# Fitting a helical minibinder to the strands and loops of a glyoxalase-family protein

The site poses a problem of mixed chemistry. Its strands display flexible, nonpolar methionines among hydroxyl groups and charges, and its loops present aromatic rings. A binder has to cover the nonpolar surface while compensating any polar group that it cuts off from water.

The target is a glyoxalase/bleomycin resistance/extradiol dioxygenase family protein from Levilactobacillus, and the binder is a helical miniprotein of 63 residues. All structures and binding changes described here are computed predictions, not measurements.

Target sequence: MDARTTPYFSFADAKTAVSYYQEVFGATDVYRLSPDRDQARIFGVPDGVDLTDITMYGGFKILGLNFSFSDAFGGQTQPSNQVSVMLDINSADTQAVAALDQLYARLMASGKVTVKMPYAQQFWGNKMGTIVDQYGITWMLSCSPWADQRQSF

Starting binder: REEAVRRLYELLRKMSKHEIQRFLDFHMSDVSMAGLSEEEFKEQEQIAKEAYELAMAEKEANQ

The binder's second helix lies across the target's strands, and its third helix meets the loop bearing target Phe123 and Trp124. Each step mutates the working design, meaning the best binder so far.

## The second helix across the strands

Step 1 changes binder glutamate 19 to aspartate, methionine 33 to glutamate and lysine 49 to threonine. Glu19 grazes target Phe153, Met33 lies against target Lys116, Thr130, Val132 and Thr138, and Lys49 rests on target Phe123. For this variant, the predicted interface is far worse, and no reliable bound arrangement emerges. Putting a charge in the partly nonpolar site of Met33 is a plausible cause, though the three mutations are not separated.

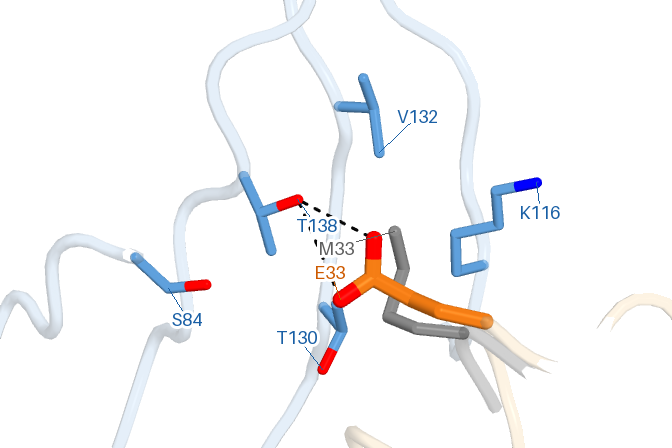
Methionine 33 to glutamate, with the old side chain gray, the new one orange, and target residues including Lys116, Thr130, Val132 and Thr138 blue. Here and below, any dashes link polar atoms that lie close in one sampled model; only those that persist from model to model count as bonds in the text.

Step 2 changes binder arginine 22 to tyrosine, leucine 24 to phenylalanine and serine 32 to glycine. Arg22 forms a salt bridge with target Asp88, Leu24 touches target Trp124, and Ser32 sits against target Lys116 and Met117. With these mutations in place, predicted binding is much weaker than for the working design, and the binder's position is uncertain. The lost charge pair, the bulkier rings and glycine's tendency to loosen a helix could each contribute.

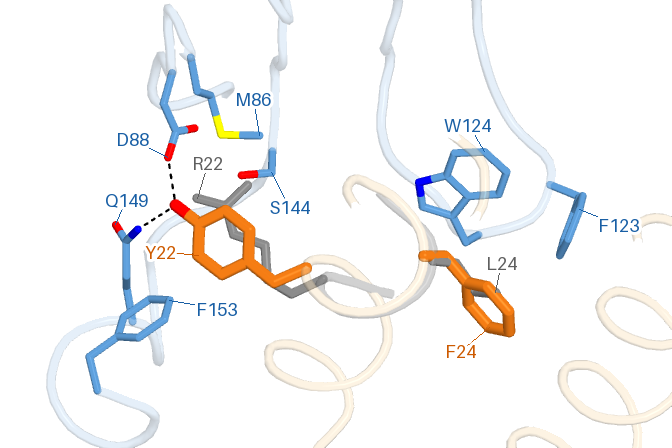
Arginine 22 to tyrosine and leucine 24 to phenylalanine, near target Asp88, Phe123 and Trp124.

Step 3 changes binder leucine 24 to isoleucine, aspartate 25 to threonine and phenylalanine 26 to isoleucine. Leu24 leans on target Trp124, Asp25 hydrogen-bonds to target Trp124 and Asn126, and Phe26 covers target Met86 and Met140. For this binder, the modelled association is strongly disfavored, with no dependable placement. Three consecutive beta-branched residues may strain the helix, besides reshaping its contact surface.

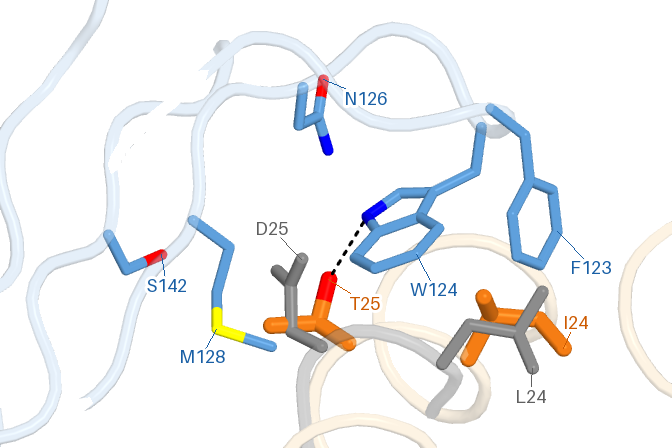
Aspartate 25 to threonine and leucine 24 to isoleucine, near target Trp124, Asn126 and Met128.

## Polar side chains and the start of the second helix

Step 4 changes binder histidine 18, which brushes target Pro145 and Ser152, to asparagine. The Asn18 variant is predicted to bind worse. Asparagine makes only glancing contact with target Pro145, Ala147, Asp148 and Gln149, while binder Met28 gains contact with target Met117. These contacts do not explain the decline.

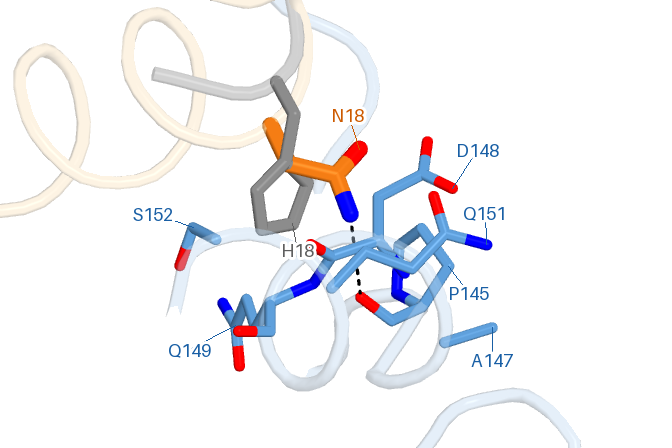
Histidine 18 to asparagine, beside target Pro145, Ala147, Asp148 and Gln149.

Step 5 changes binder serine 32, which sits against target Lys116 and Met117, to glutamine. With Gln32 in place, computed binding is weaker than for the working design. The complex is too uncertain for new contacts to be read, but a longer side chain may be hard to fit so near the strands.

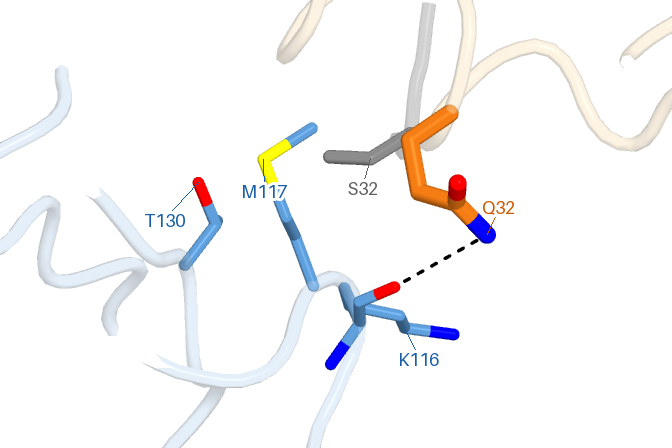
Serine 32 to glutamine, with target Lys116, Met117 and Thr130.

Step 6 changes binder glutamine 21 to isoleucine. Gln21 lies against target Trp124 and hydrogen-bonds to its backbone. For the binder carrying Ile21, predicted association is heavily disfavored, and no clear binding mode appears. An isoleucine side chain cannot make that hydrogen bond, which suggests that the glutamine amide helps fix the helix against the loop.

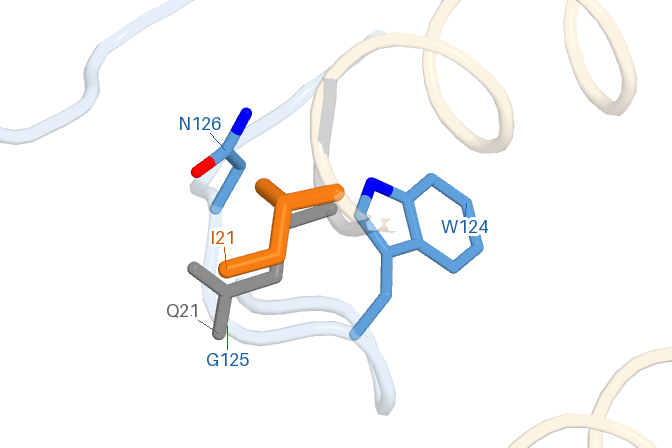
Glutamine 21 to isoleucine, beside target Trp124, Gly125 and Asn126.

Step 7 changes binder arginine 22, the salt-bridge partner of target Asp88, to leucine. For the Leu22 variant, the modelled interface is worse. Leucine finds no lasting contact, although binder Met28 again picks up target Met117. The position probably needs arginine's reach and positive charge.

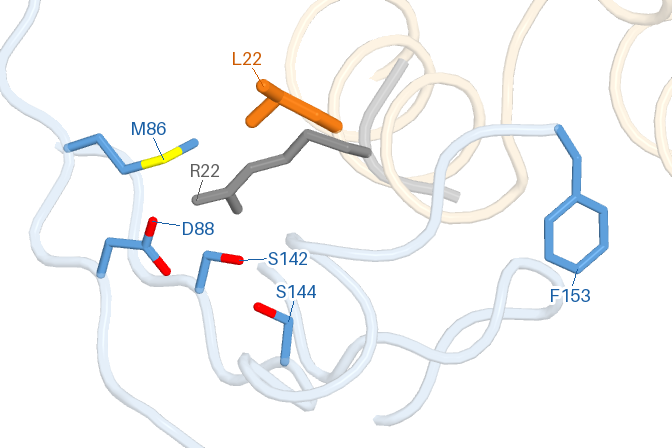
Arginine 22 to leucine, with target Met86, Asp88 and Ser142.

Step 8 changes binder arginine 1 to asparagine, histidine 18 to proline and phenylalanine 23 to histidine. His18 skims target Pro145 and Ser152, and the other two have no steady contact. With these mutations in place, predicted binding is stronger, and all three enter the working design.

Pro18 settles against target Asp148, while Asn1 and His23 have no steady partner. Binder Arg22 gains contact with target Gln149, and binder Met28 with target Met117. Proline is often tolerated at the start of a helix and may stiffen it usefully here, but its share of the gain is not isolated.

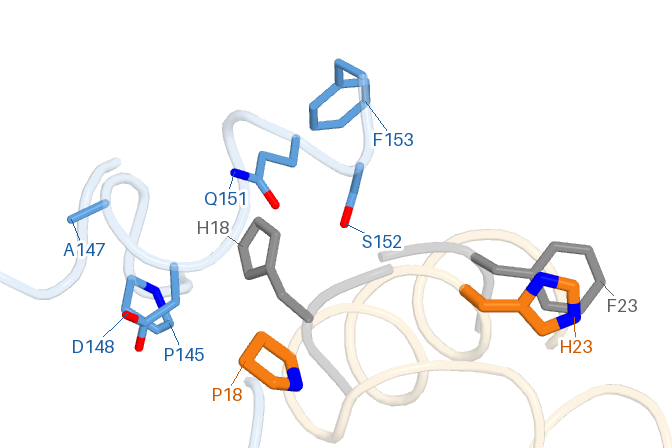
Histidine 18 to proline and phenylalanine 23 to histidine, near target Pro145, Asp148 and Phe153.

## The middle of the second helix

Step 9 changes binder proline 18 to phenylalanine, serine 29 to alanine and valine 31 to proline. Pro18 touches target Asp148, Ser29 hydrogen-bonds to target Thr130, and Val31 has no regular partner. For this binder, computed association is strongly disfavored relative to the working design, and its placement is unresolved. Pro31 is a natural suspect, since proline within a helix breaks backbone hydrogen bonding.

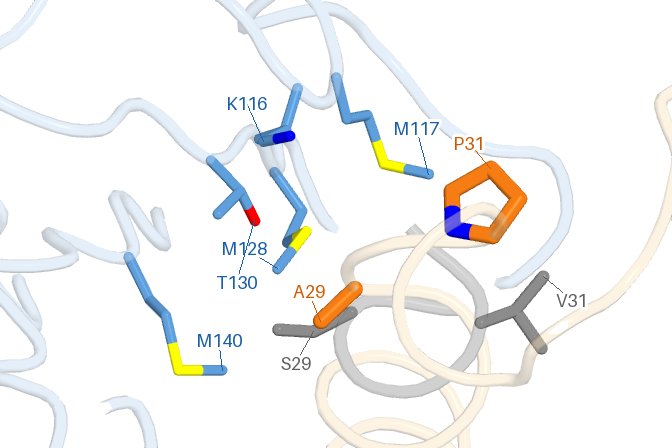
Serine 29 to alanine and valine 31 to proline, near target Met117, Thr130 and Met140.

Step 10 changes binder aspartate 25 to arginine, phenylalanine 41 to tyrosine and alanine 48 to isoleucine. Asp25 bonds to target Trp124 and Asn126, Phe41 has no steady contact in the working design, and Ala48 grazes target Phe123. This variant is predicted to bind far worse, with no trustworthy bound structure. Replacing a short hydrogen-bond acceptor with a long, positive donor at position 25 is a likely contributor.

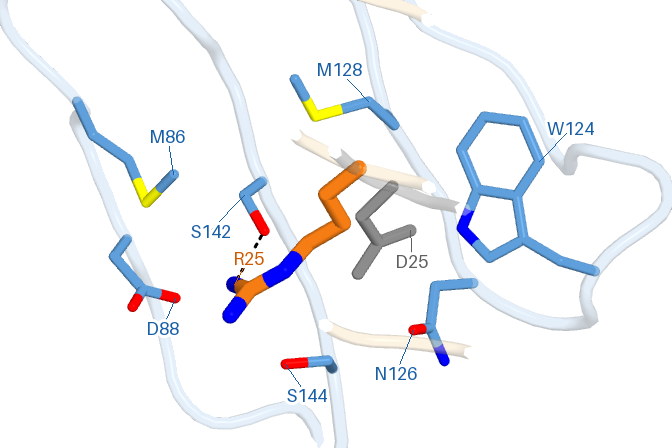
Aspartate 25 to arginine, among target Trp124, Asn126, Met128 and Ser142.

Step 11 changes binder leucine 8 to methionine, proline 18 back to histidine and aspartate 25 to glutamate. Leu8 has no lasting contact, Pro18 meets target Asp148, and Asp25 bonds to target Trp124 and Asn126. With these mutations in place, modelled binding is weaker.

Glu25 touches target Met86, Trp124 and Met128 and bonds to target Ser142 in place of aspartate's partners. Binder Arg22 loses its own bond to Ser142 and its contact with target Gln149. His18 only brushes target Pro145, and Met8 stays unengaged. The longer acid may disturb the polar network more than new packing by binder Leu24, Ser29 and Ser32 can repay.

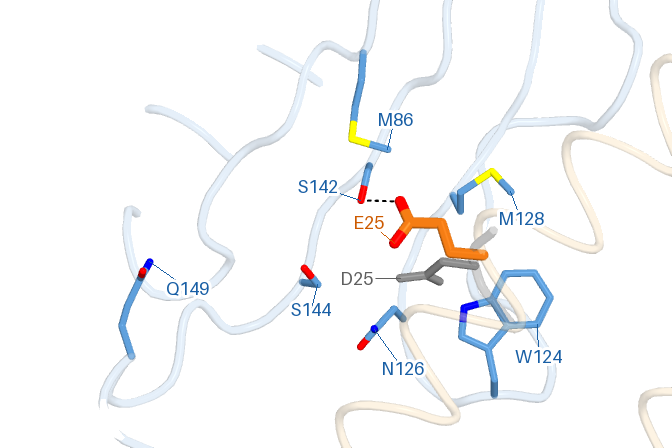
Aspartate 25 to glutamate, with target Met86, Trp124, Met128 and Ser142.

Step 12 changes only binder aspartate 25, the partner of target Trp124 and Asn126, to glutamate. For the binder carrying Glu25 alone, predicted association is strongly disfavored, with no well-defined complex. The charge is unchanged, so side-chain length appears critical. The contacts do not reveal why the same mutation costs less with its companions in step 11.

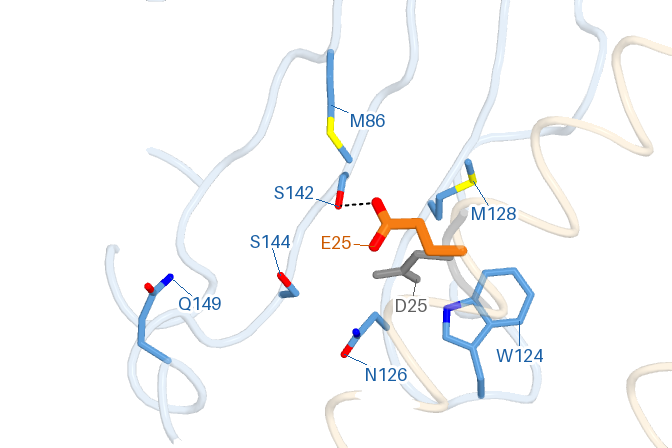
Aspartate 25 to glutamate, beside target Trp124, Asn126 and Ser142.

## The aromatic loop and the neighboring methionines

Step 13 changes binder tyrosine 52, which lies against target Phe123 and Trp124, to tryptophan. For the Trp52 variant, the computed interface is about as good as before, so tyrosine stays. Tryptophan keeps both contacts and adds a hydrogen bond to the Phe123 backbone, while binder Ser32 gains one to target Thr130. New hydrogen bonds may do little more than replace those made with water.

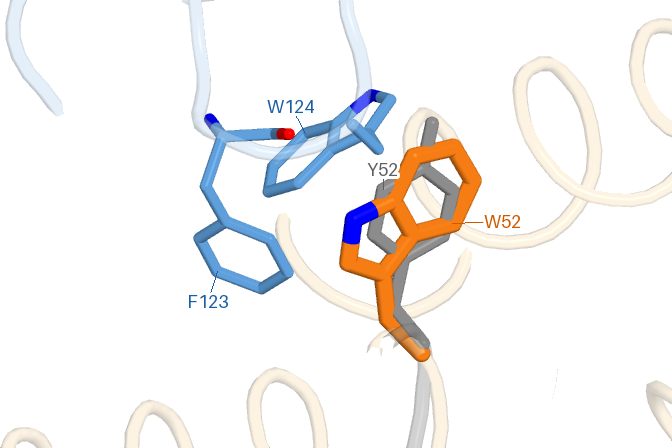
Tyrosine 52 to tryptophan, against target Phe123 and Trp124.

Step 14 changes binder lysine 49, resting on target Phe123, to arginine. With Arg49 in place, predicted binding is about the same, and lysine is retained. Arginine touches the same ring, suggesting that either long side chain can cover it.

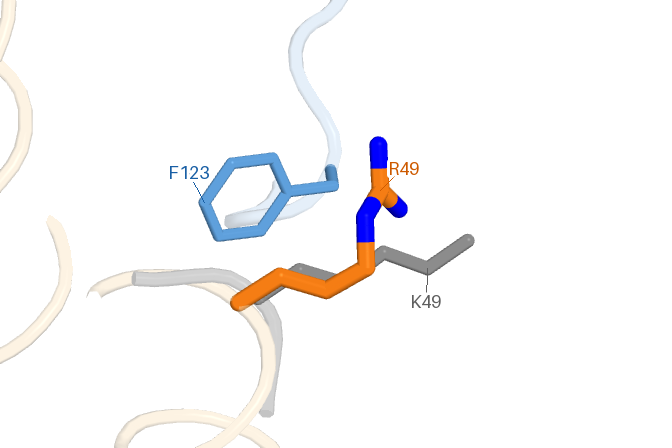
Lysine 49 to arginine, beside target Phe123.

Step 15 changes binder serine 29, hydrogen-bonded to target Thr130, to alanine. For the binder carrying Ala29, modelled association is favored over the working design, and the mutation is kept. Alanine lightly touches target Met117, Met128, Thr130 and Met140. Binder Ser32 now bonds to Thr130, while binder Met33 loses contact with it.

A small, nonpolar, helix-favoring residue probably suits these methionines, especially when another serine can satisfy the threonine. This also points to Phe18, Pro31 or the combination as the trouble in step 9.

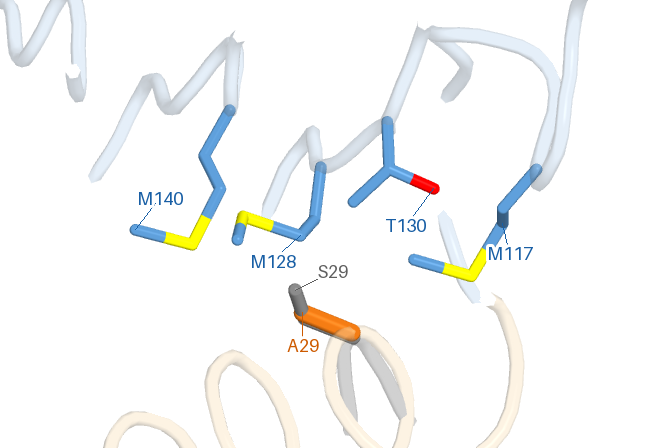
Serine 29 to alanine, among target Met117, Met128, Thr130 and Met140.

Step 16 changes binder leucine 12 to phenylalanine, glutamate 19 to glutamine and tyrosine 52 to tryptophan. Leu12 has no steady contact, Glu19 skims target Ser152, and Tyr52 lies on target Phe123 and Trp124. This variant is predicted to bind better and becomes the working design.

Trp52 again keeps the ring contacts and bonds to the Phe123 backbone. Gln19 brushes target Gln151 and Phe153, and Phe12 finds no regular partner. Binder Met15 now meets target Phe153, and binder Ala29 rests on target Met140. Because Trp52 alone makes little difference in step 13, the gain may depend on Phe12, Gln19 or the presence of Ala29.

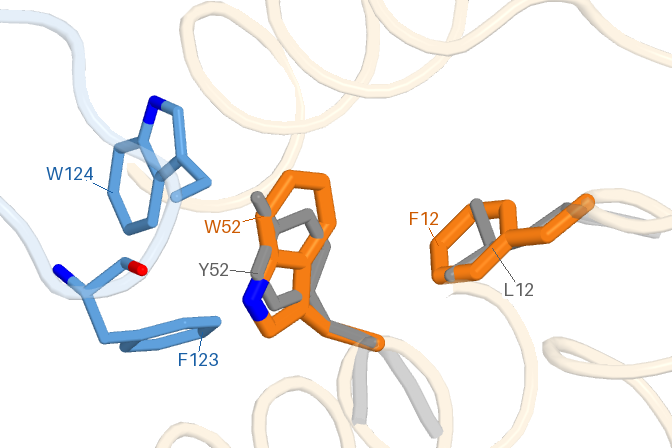
Tyrosine 52 to tryptophan and leucine 12 to phenylalanine, with target Phe123 and Trp124.

Step 17 changes binder alanine 29 to isoleucine, methionine 33 to serine and tryptophan 52 to arginine. Ala29 touches target Met140, Met33 covers target Lys116, Val132 and Thr138, and Trp52 engages target Phe123 and Trp124. With these mutations in place, computed binding is far weaker, and the binder cannot be placed reliably. Crowding at position 29 and lost nonpolar packing at 33 and 52 are all plausible causes.

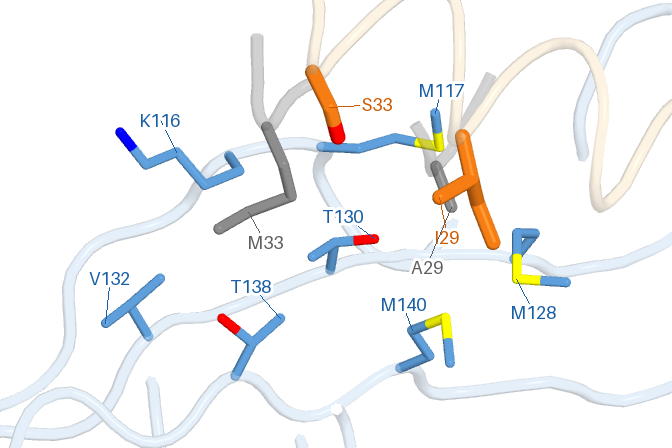
Alanine 29 to isoleucine and methionine 33 to serine, near target Lys116, Val132, Thr138 and Met140.

Step 18 changes binder leucine 24 to methionine, aspartate 25 to leucine and lysine 49 to histidine. Leu24 touches target Trp124, Asp25 bonds to target Trp124 and Asn126, and Lys49 lies on target Phe123. For this binder, predicted association is heavily disfavored.

Met24 reaches both target rings, His49 keeps Phe123, and Leu25 lies against target Met128, Met140 and Ser142. However, aspartate's hydrogen bonds are gone, as are a backbone bond from binder Gln21 to target Trp124 and the bond from binder Arg22 to target Ser142. Added packing apparently cannot replace this polar network.

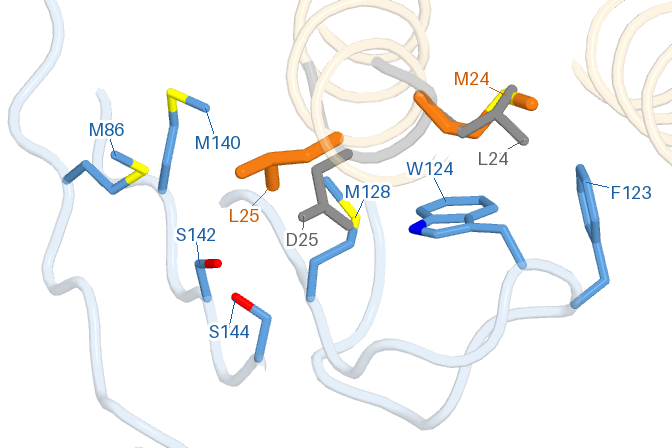
Aspartate 25 to leucine and leucine 24 to methionine, with target Phe123, Trp124, Met128 and Met140.

## What the site asks of a binder

The best design is the one from step 16, predicted to bind far better than the start. It carries Asn1, Phe12, Pro18, Gln19, His23, Ala29 and Trp52, of which only Ala29 shows a benefit on its own.

Final binder: NEEAVRRLYELFRKMSKPQIQRHLDFHMADVSMAGLSEEEFKEQEQIAKEAWELAMAEKEANQ

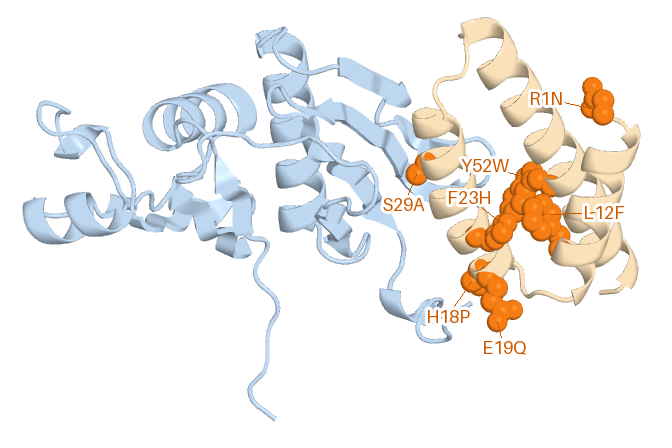
The final complex, with the target pale blue, the binder pale orange and side chains that differ from the start as orange spheres.

The predictions favor a precise polar core on the binder's second helix: a glutamine at 21 for the backbone of target Trp124, an arginine at 22 for target Asp88 and Ser142, and an aspartate at 25 for target Trp124 and Asn126. Near the strands they favor small side chains, alanine at 29 and serine at 32.

Around this core, the favored design sets Leu24 and Met28 against target Trp124, Phe26 against target Met86, Met33 against target Val132 and Pro18 against target Asp148, although the evidence for these comes only from contacts or combined mutations. The third helix appears more tolerant, accepting lysine or arginine at 49 and tyrosine or tryptophan at 52.

The predictions argue against lengthening Asp25, enlarging Ser32 or trading the polar core for nonpolar side chains. Less directly, they also argue against making position 33 polar or putting helix-disrupting residues in the middle of the second helix.